The target is a DUF6455 domain-containing protein from Thalassobacter.

Target sequence: MALGDPRLHQDLMNRMAEAQGFDLRAEEAKGTLSAGDTSDMLLRCRGCGDVGGCTKALDAGEVPETCNNESRWDALRAISRM

Starting antibody Fv, numbered sequentially along each chain: VH: EVQLQESGAELMKPGASVKISCKATGYTYSNSITEWIKQRPGHSLEWIGEIDTVYGTAYYNEKVKGKVTFTADASSNTAYMQLSSLTSEDSAVYYCARLDNGEEYWGQGTTLTVSS VL: DIELTQSPATLSVTPGDSVSLSCRASQSVGDNLHWYQQKSHESPRLLIKYADILESGIPSRFSGSGSGTDFTLSINSVETEDFGVYFCQQADMWSTTFGGGTKLDIK

Predicted starting complex, target first:
Amino acid sequence: MALGDPRLHQDLMNRMAEAQGFDLRAEEAKGTLSAGDTSDMLLRCRGCGDVGGCTKALDAGEVPETCNNESRWDALRAISRM
Amino acid sequence: EVQLQESGAELMKPGASVKISCKATGYTYSNSITEWIKQRPGHSLEWIGEIDTVYGTAYYNEKVKGKVTFTADASSNTAYMQLSSLTSEDSAVYYCARLDNGEEYWGQGTTLTVSS
Amino acid sequence: DIELTQSPATLSVTPGDSVSLSCRASQSVGDNLHWYQQKSHESPRLLIKYADILESGIPSRFSGSGSGTDFTLSINSVETEDFGVYFCQQADMWSTTFGGGTKLDIK
Repeated sequence: MALGDPRLHQDLMNRMAEAQGFDLRAEEAKGTLSAGDTSDMLLRCRGCGDVGGCTKALDAGEVPETCNNESRWDALRAISRM
Repeated sequence: EVQLQESGAELMKPGASVKISCKATGYTYSNSITEWIKQRPGHSLEWIGEIDTVYGTAYYNEKVKGKVTFTADASSNTAYMQLSSLTSEDSAVYYCARLDNGEEYWGQGTTLTVSS
Repeated sequence: DIELTQSPATLSVTPGDSVSLSCRASQSVGDNLHWYQQKSHESPRLLIKYADILESGIPSRFSGSGSGTDFTLSINSVETEDFGVYFCQQADMWSTTFGGGTKLDIK
């Protein structure tokens, strides 16, 4: 299966973060995301089987119900509660 | 602000090899995909391929298989493209482009002239 | 491979004119079609992404439309800084393709 367009998927990752109150650049600067983490997140997002559903949810101001990066979002949310 | 600085113009003989560099400076996202684009004089843009600068994973346009090799040095935030067995068909401007936090940045281009 | 055919090859206009540039794909690309501007001796600049989304910092006189196979870049009231070559691009992991370009020239 071909990987998705990196431009599209970086945009979707940024929109996913924003919808949940995160700024991925700020998280990297703080050290809560490493360069390896962000590379892994981009690769997972590029392998998403439902880009249309993700886009539609984000357009409506909602967080998609499923995401290949859910464990990473969970980790960021857990850190932010500390 | 992100800036991409490519290496200087090259004048090469047929059959030689050349390595073009693309260094990102300024405030950058750690991970980025560096893309390489070729433009022959009076022609359109041609996508050569991409490289993940963190893991060094490269994907090439099938049409350039065996001609081009990408490498990267994450510590210096520099991507490299090597062209081998140069011919006059390789004479072009070569651009690198990079996504950083949803923004697309382009190098200034490297002019390669292959002349007998 | 997907071919992108741009027309016209050259378009000569006077500043203040409004113009439309065409890009046609050999098969459907959905909305995964992007527009670039390249001025003489400069690197390309992204103008429009995903057919109709204006890139940050690009003047509102630029707009895009279309889906599937037929796409249009429109410039309302051309300014002198807009002269140059315009390329459409479809992006896919394995087969990113650019059109042949439309040169926007001063009349």

All structures and outcomes here were computed, from predictions assessed at the binding interface, and none were measured.

## Mutant 1: heavy Y27D + L99I + N101Q

In CDR-H3, heavy L99 rested against target P6 and R7, and heavy N101 against target R25. Heavy Y27, in CDR-H1, had no consistent contact. Predicted affinity fell sharply from that of the starting design, which remained the running best. The mutant could not be placed reliably on the target, and the loss could not be assigned to any one edit.

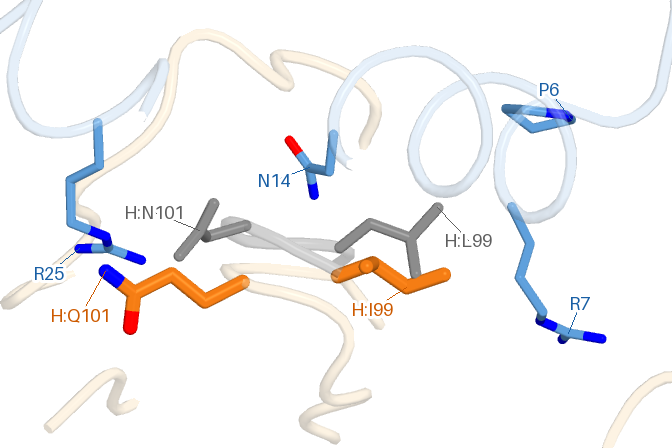
Heavy L99I and N101Q near target P6, R7 and R25, with old side chains in gray, new ones in orange and target residues in blue. Dashes in these pictures mark polar contacts in a single prediction; the text goes by what most predictions agree on, which may be fewer bonds.

## Mutant 2: heavy T28N + Y29I + Y55K

Heavy T28 grazed target R25 and E28, while heavy Y29 packed against target Q10, L24 and R25. In CDR-H2, heavy Y55 hydrogen-bonded to target D40 and the backbone of G36. The result was a large fall in predicted affinity. No dependable binding geometry emerged, and with aromatic rings removed from two loops at once, the cause stayed unresolved.

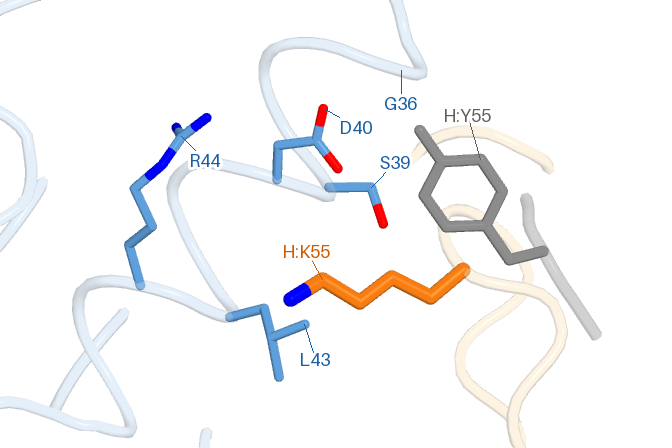
Heavy Y55K beside target G36, S39 and D40.

## Mutant 3: heavy S30T + L99F + N101G

Heavy S30 hydrogen-bonded to target E28 through both backbone and side chain, and lay against target A35. Heavy L99 covered target P6 and R7, and heavy N101 met target R25. Predicted affinity was about unchanged, so the starting design stayed. Heavy T30 kept the backbone bond and reached target L24, heavy F99 lay on target R7, and heavy G101 only brushed target Q10 and N14. Each edit may have been tolerated, or gains may have offset losses.

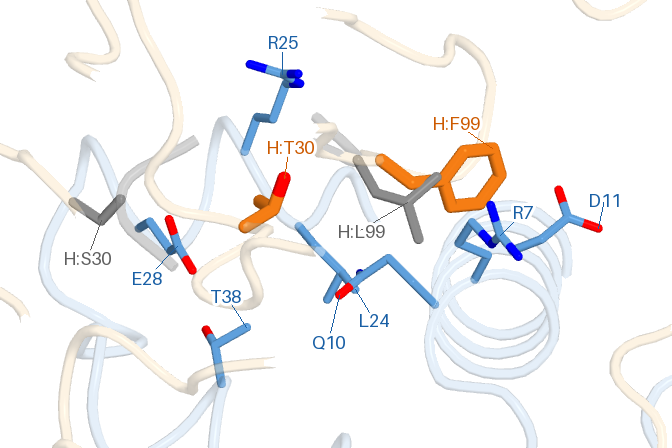
Heavy S30T and L99F among target R7, Q10, L24 and E28.

## Mutant 4: heavy Y29F

This edit removed the hydroxyl from heavy Y29, which sat against target Q10, L24 and R25. Predicted affinity fell, and the placement of the Fv became uncertain. A polar tip may suit the neighboring glutamine and arginine, but the tyrosine had shown no hydrogen bond that would explain the loss.

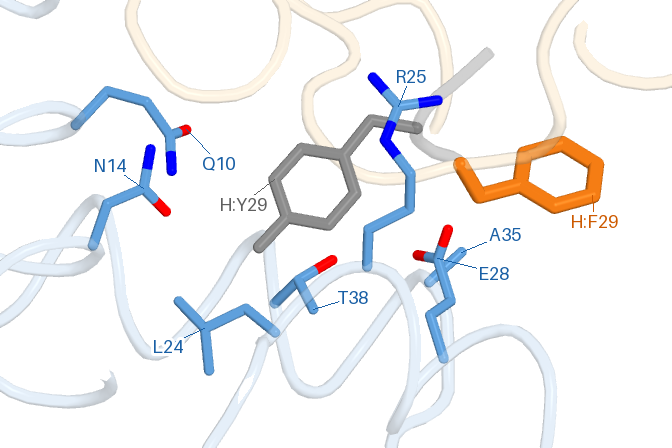
Heavy Y29F near target Q10, L24 and R25.

## Mutant 5: heavy S32P + I33L + T57N

Of these residues, only heavy I33 had a steady contact, a hydrophobic one with target L42. Together the edits lowered predicted affinity greatly and left no trustworthy model of the complex. Proline could have strained the CDR-H1 backbone, or leucine could have fitted target L42 poorly, but neither was tested alone.

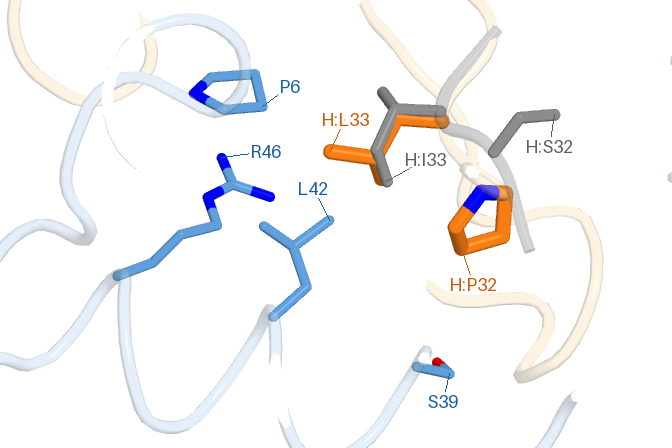
Heavy S32P and I33L near target P6, S39 and L42.

## Mutant 6: heavy D100Y + E104L, light Y50N

Heavy D100 and E104 formed salt bridges with target R25 and R7, respectively. Light Y50, in CDR-L2, lay against target R7 and L8 and hydrogen-bonded to target D11 and the L8 backbone. Predicted affinity fell steeply, with no reliable pose. Removing acids that faced arginines, along with a well-connected ring, probably cost too much at once.

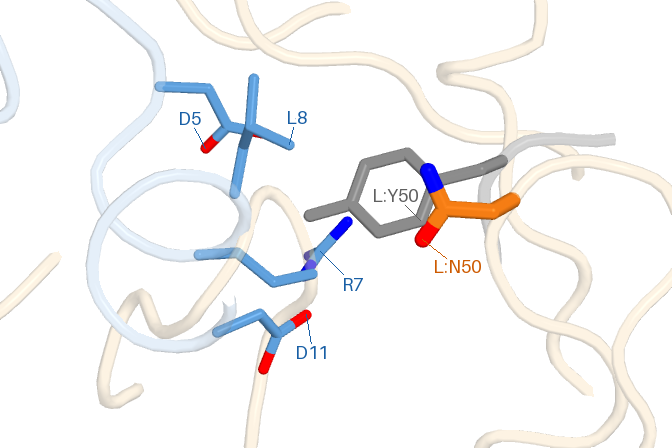
Light Y50N beside target R7, L8 and D11.

## Mutant 7: heavy N101Q

Heavy N101, which leaned on target R25, was lengthened by a methylene group. This lowered predicted affinity and left the binding geometry unsettled. Since glycine had been accommodated in mutant 3, albeit with other edits, the position may tolerate a shorter residue more readily than a longer one.

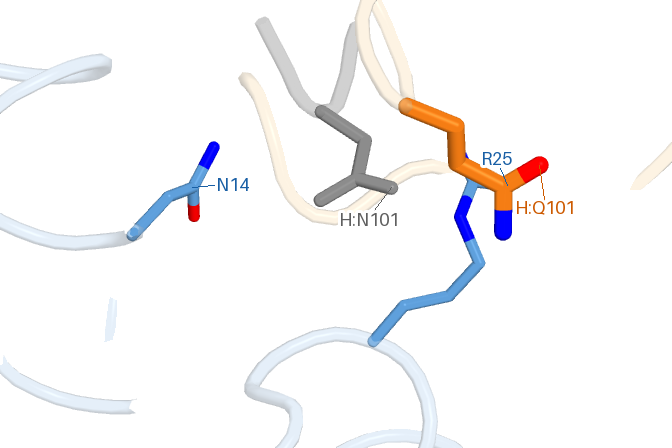
Heavy N101Q next to target N14 and R25.

## Mutant 8: light K49Q

Light K49, a framework residue just before CDR-L2, made a salt bridge with target D11. With glutamine there, predicted affinity fell a long way. The complex could not be modelled with confidence, but the lost charge was a plausible cause, because a neutral amide cannot replace lysine's attraction to aspartate.

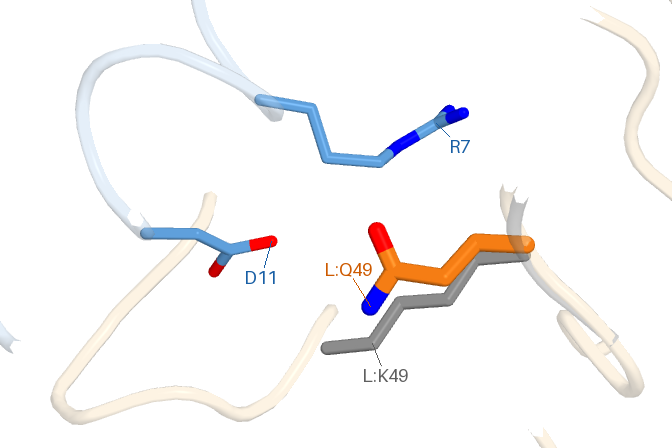
Light K49Q near target R7 and D11.

## Mutant 9: heavy E35Y + L99D + E104R

Heavy E35 skimmed target P6, heavy L99 packed against target P6 and R7, and heavy E104 paired with the charge of target R7. A fall in predicted affinity followed, and the pose was doubtful. An arginine facing target R7 could repel it, and an aspartate would give up leucine's nonpolar packing, though their separate effects were unknown.

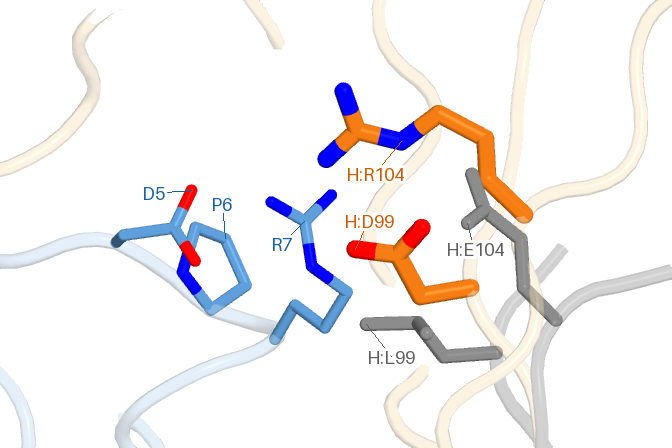
Heavy L99D and E104R around target D5, P6 and R7.

## Mutant 10: heavy I33L + D100E, light A91S

Heavy I33 touched target L42, heavy D100 was salt-bridged to target R25, and light A91 in CDR-L3 sat against target D5. Although each edit was chemically conservative, predicted affinity fell. There was no firm pose to explain why. Heavy I33L had also been in mutant 5, which made it a suspect without isolating it.

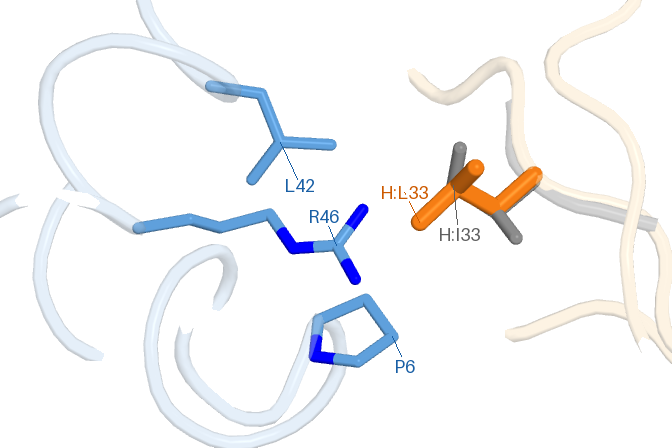
Heavy I33L near target P6, L42 and R46.

## Mutant 11: heavy Y55K

Heavy Y55 packed against target D40 and hydrogen-bonded to it and to the target G36 backbone. Predicted affinity rose with lysine in its place, and this mutant became the running best. Heavy K55 lay along target G36 and S39 and formed a salt bridge with D40. That charge pairing probably drove the gain, which came even though heavy D100 lost its bridge to target R25. The fall in mutant 2 therefore seemed to stem from its CDR-H1 edits or from the combination.

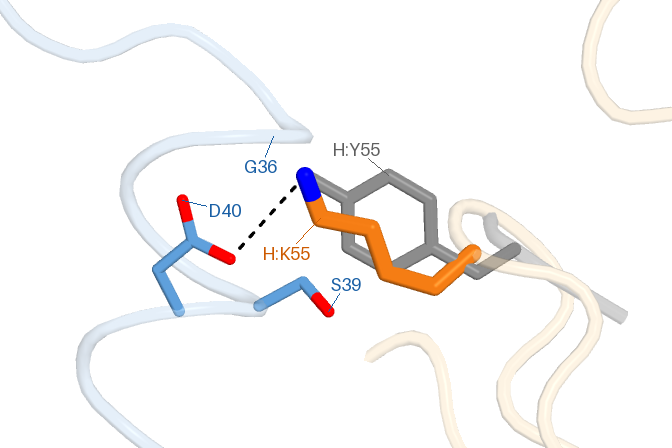
Heavy Y55K with target G36, S39 and D40.

## Mutant 12: light Y50W

In the new running best, light Y50 lay against target R7 and L8, hydrogen-bonding to their backbones and to target D11. Tryptophan brought predicted affinity down. It retained only the packing on target L8, suggesting that a larger ring could not make up for tyrosine's hydrogen bonds.

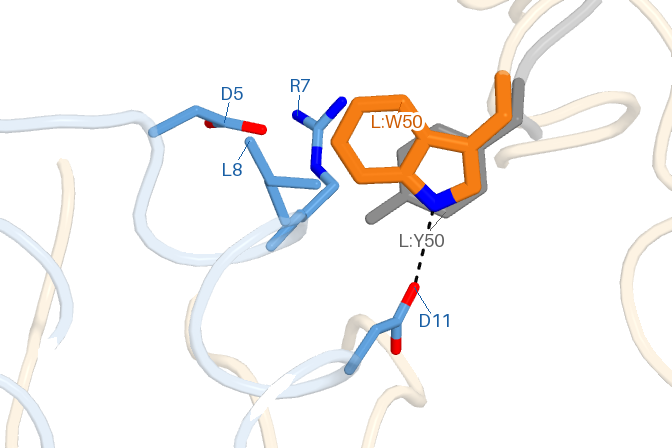
Light Y50W beside target R7, L8 and D11.

## Mutant 13: heavy S30R

Heavy S30 still hydrogen-bonded to target E28 and rested on target A35. Predicted affinity fell when it became arginine. Despite the nearby acid, heavy R30 formed no salt bridge and only grazed both residues, while heavy N101 lost its packing on target R25. The long side chain apparently fitted poorly where serine had sat close.

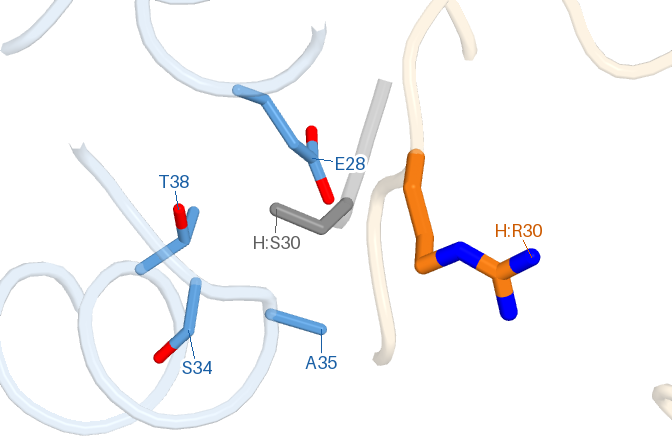
Heavy S30R near target E28, A35 and T38.

## Mutant 14: heavy E50N + V54I, light Y50L

Heavy E50 held a salt bridge with target R46, and heavy V54 packed against target A35. Light Y50 engaged target R7, L8 and D11. The fall in predicted affinity was large. The Fv adopted a different pose, in which none of the new residues made a lasting contact. Losing polar anchors on both chains may have released the original arrangement.

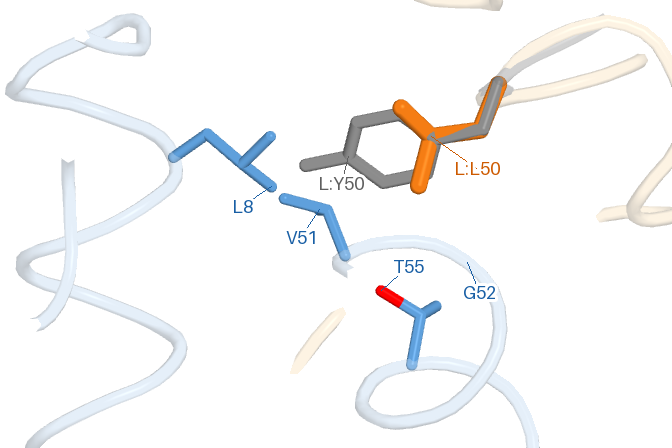
Light Y50L, with target L8, V51, G52 and T55 drawn.

## Mutant 15: heavy L99Y

Heavy L99 offered only nonpolar packing to target P6 and R7. Tyrosine raised predicted affinity, and the edit joined heavy Y55K in the running best. Heavy Y99 packed against target R7 and D11, hydrogen-bonded to D11, and made a backbone hydrogen bond with target Q10. Elsewhere, heavy S32 gained a hydrogen bond to target S39, and light Y50 stopped packing on target R7. A ring with a polar tip seemed to suit this charged patch. Phenylalanine had brought no net gain in mutant 3, although other edits clouded that comparison.

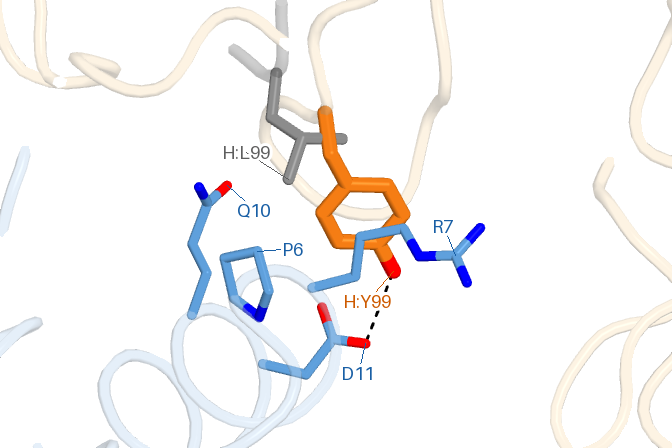
Heavy L99Y among target P6, R7, Q10 and D11.

## Mutant 16: heavy K55T + D100E, light H34I

Heavy K55 lay on target G36 and S39 and bridged to D40. Heavy D100 by now only brushed target Q10, and light H34 in CDR-L1 packed against target R7. Predicted affinity rose, and all three edits were carried into the running best. Yet heavy T55, heavy E100 and light I34 made only glancing contact with target S39, Q10 and R7, respectively. Light Y50 also lost its bond to the target L8 backbone, and light W94 its packing on target A2. The contacts did not explain the gain, and no single edit could be credited.

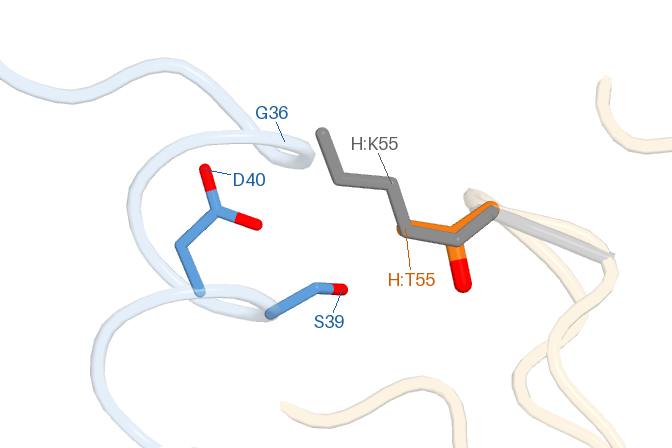
Heavy K55T near target G36, S39 and D40.

## Mutant 17: heavy S30T, light I34H + K49H

All three old residues made only marginal contact: heavy S30 with target E28 and T38, light I34 with target R7, and light K49 with target D11. Predicted affinity fell heavily. Heavy T30 packed against target L24 and R25, while light H34 skimmed target D5 and R7, and light H49 skimmed D11. Heavy N101 regained target R25, and light W94 shifted its packing from target L3 to A2. Histidine is mostly uncharged, so the loss of charge at light 49 may have mattered, as in mutant 8, but this mutant did not isolate it.

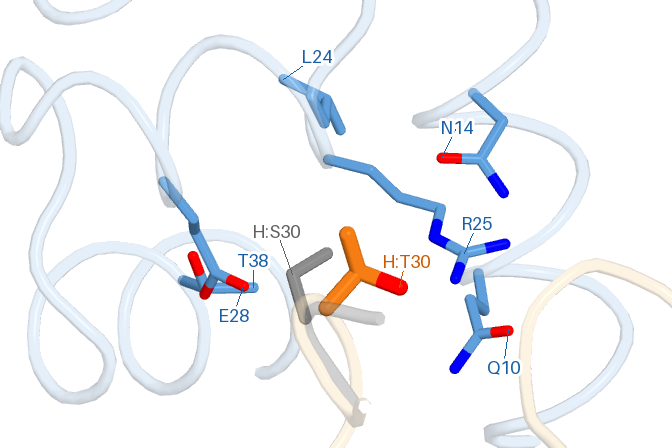
Heavy S30T among target L24, R25, E28 and T38.

## Mutant 18: heavy S30T

Heavy S30, lightly touching target E28 and T38, was changed to threonine on its own. Predicted affinity held about level, and the running best was kept. Heavy T30 packed against target R25 to no evident benefit. The fall in mutant 17 thus pointed to its light-chain edits, alone or in combination with this one.

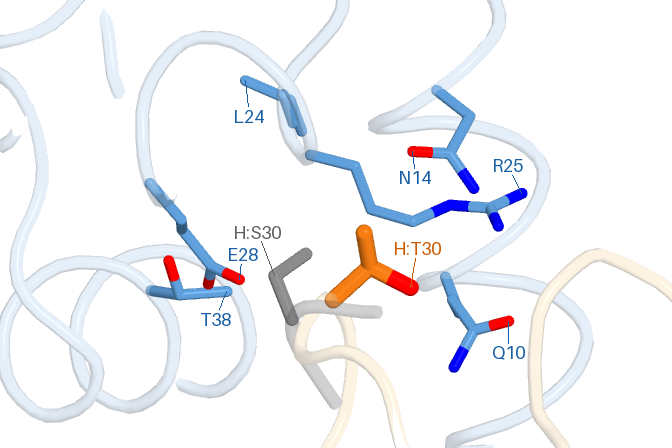
Heavy S30T near target R25, E28 and T38.

## The final design and what the target favors

Mutant 16 was the best overall, carrying heavy Y55T + L99Y + D100E and light H34I. Its predicted affinity was far above that of the starting design, and its interface was modelled with confidence.

Final sequences: VH: EVQLQESGAELMKPGASVKISCKATGYTYSNSITEWIKQRPGHSLEWIGEIDTVTGTAYYNEKVKGKVTFTADASSNTAYMQLSSLTSEDSAVYYCARYENGEEYWGQGTTLTVSS VL: DIELTQSPATLSVTPGDSVSLSCRASQSVGDNLIWYQQKSHESPRLLIKYADILESGIPSRFSGSGSGTDFTLSINSVETEDFGVYFCQQADMWSTTFGGGTKLDIK

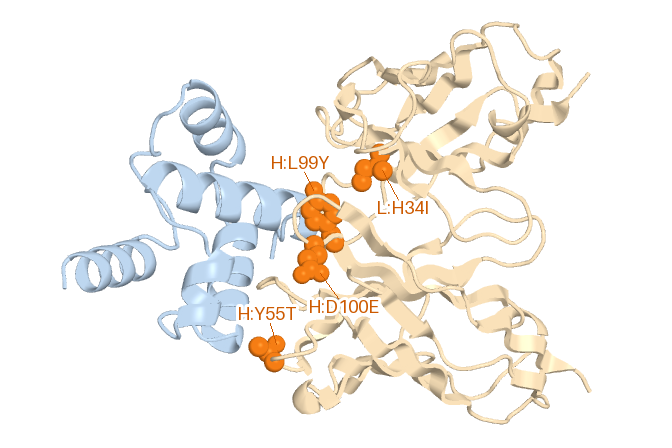
The whole final complex, with the target in pale blue, the binder in pale orange and side chains that differ from the start as orange spheres.

The predictions favored a binder that surrounds the target's N-terminal stretch with complementary charges and polar aromatics. Target R7 was held by a salt bridge from heavy E104, hydrogen bonds from light Y36 and Q89, and the ring of heavy Y99. Target D11 took hydrogen bonds from heavy Y99 and light Y50. Single edits supported tyrosine at both positions, and also lysine at light 49, even though its final contact was faint. Nearby, light W94 and heavy Y59 covered target L3, and light A91 met target D5.

The remaining contacts came from the heavy chain. Heavy E50 paired with target R46, heavy I33 and V54 supplied nonpolar packing on target L42 and A35, and heavy S32 and D52 hydrogen-bonded to target S39. None of these was tested alone. Against target R25, tyrosine was preferred to phenylalanine at heavy 29. Heavy 30 suited a small serine or threonine. Heavy 55 accepted lysine or, with accompanying edits, threonine, so a salt bridge to target D40 appeared optional, as did the one from heavy 100 to target R25.

The predictions argued against neutralizing light 49, replacing the tyrosines at light 50 or heavy 29, and placing longer side chains such as arginine at heavy 30 or glutamine at heavy 101. More tentatively, since the evidence came from combined edits, they favored keeping the acids at heavy 50 and 104 opposite the target's arginines.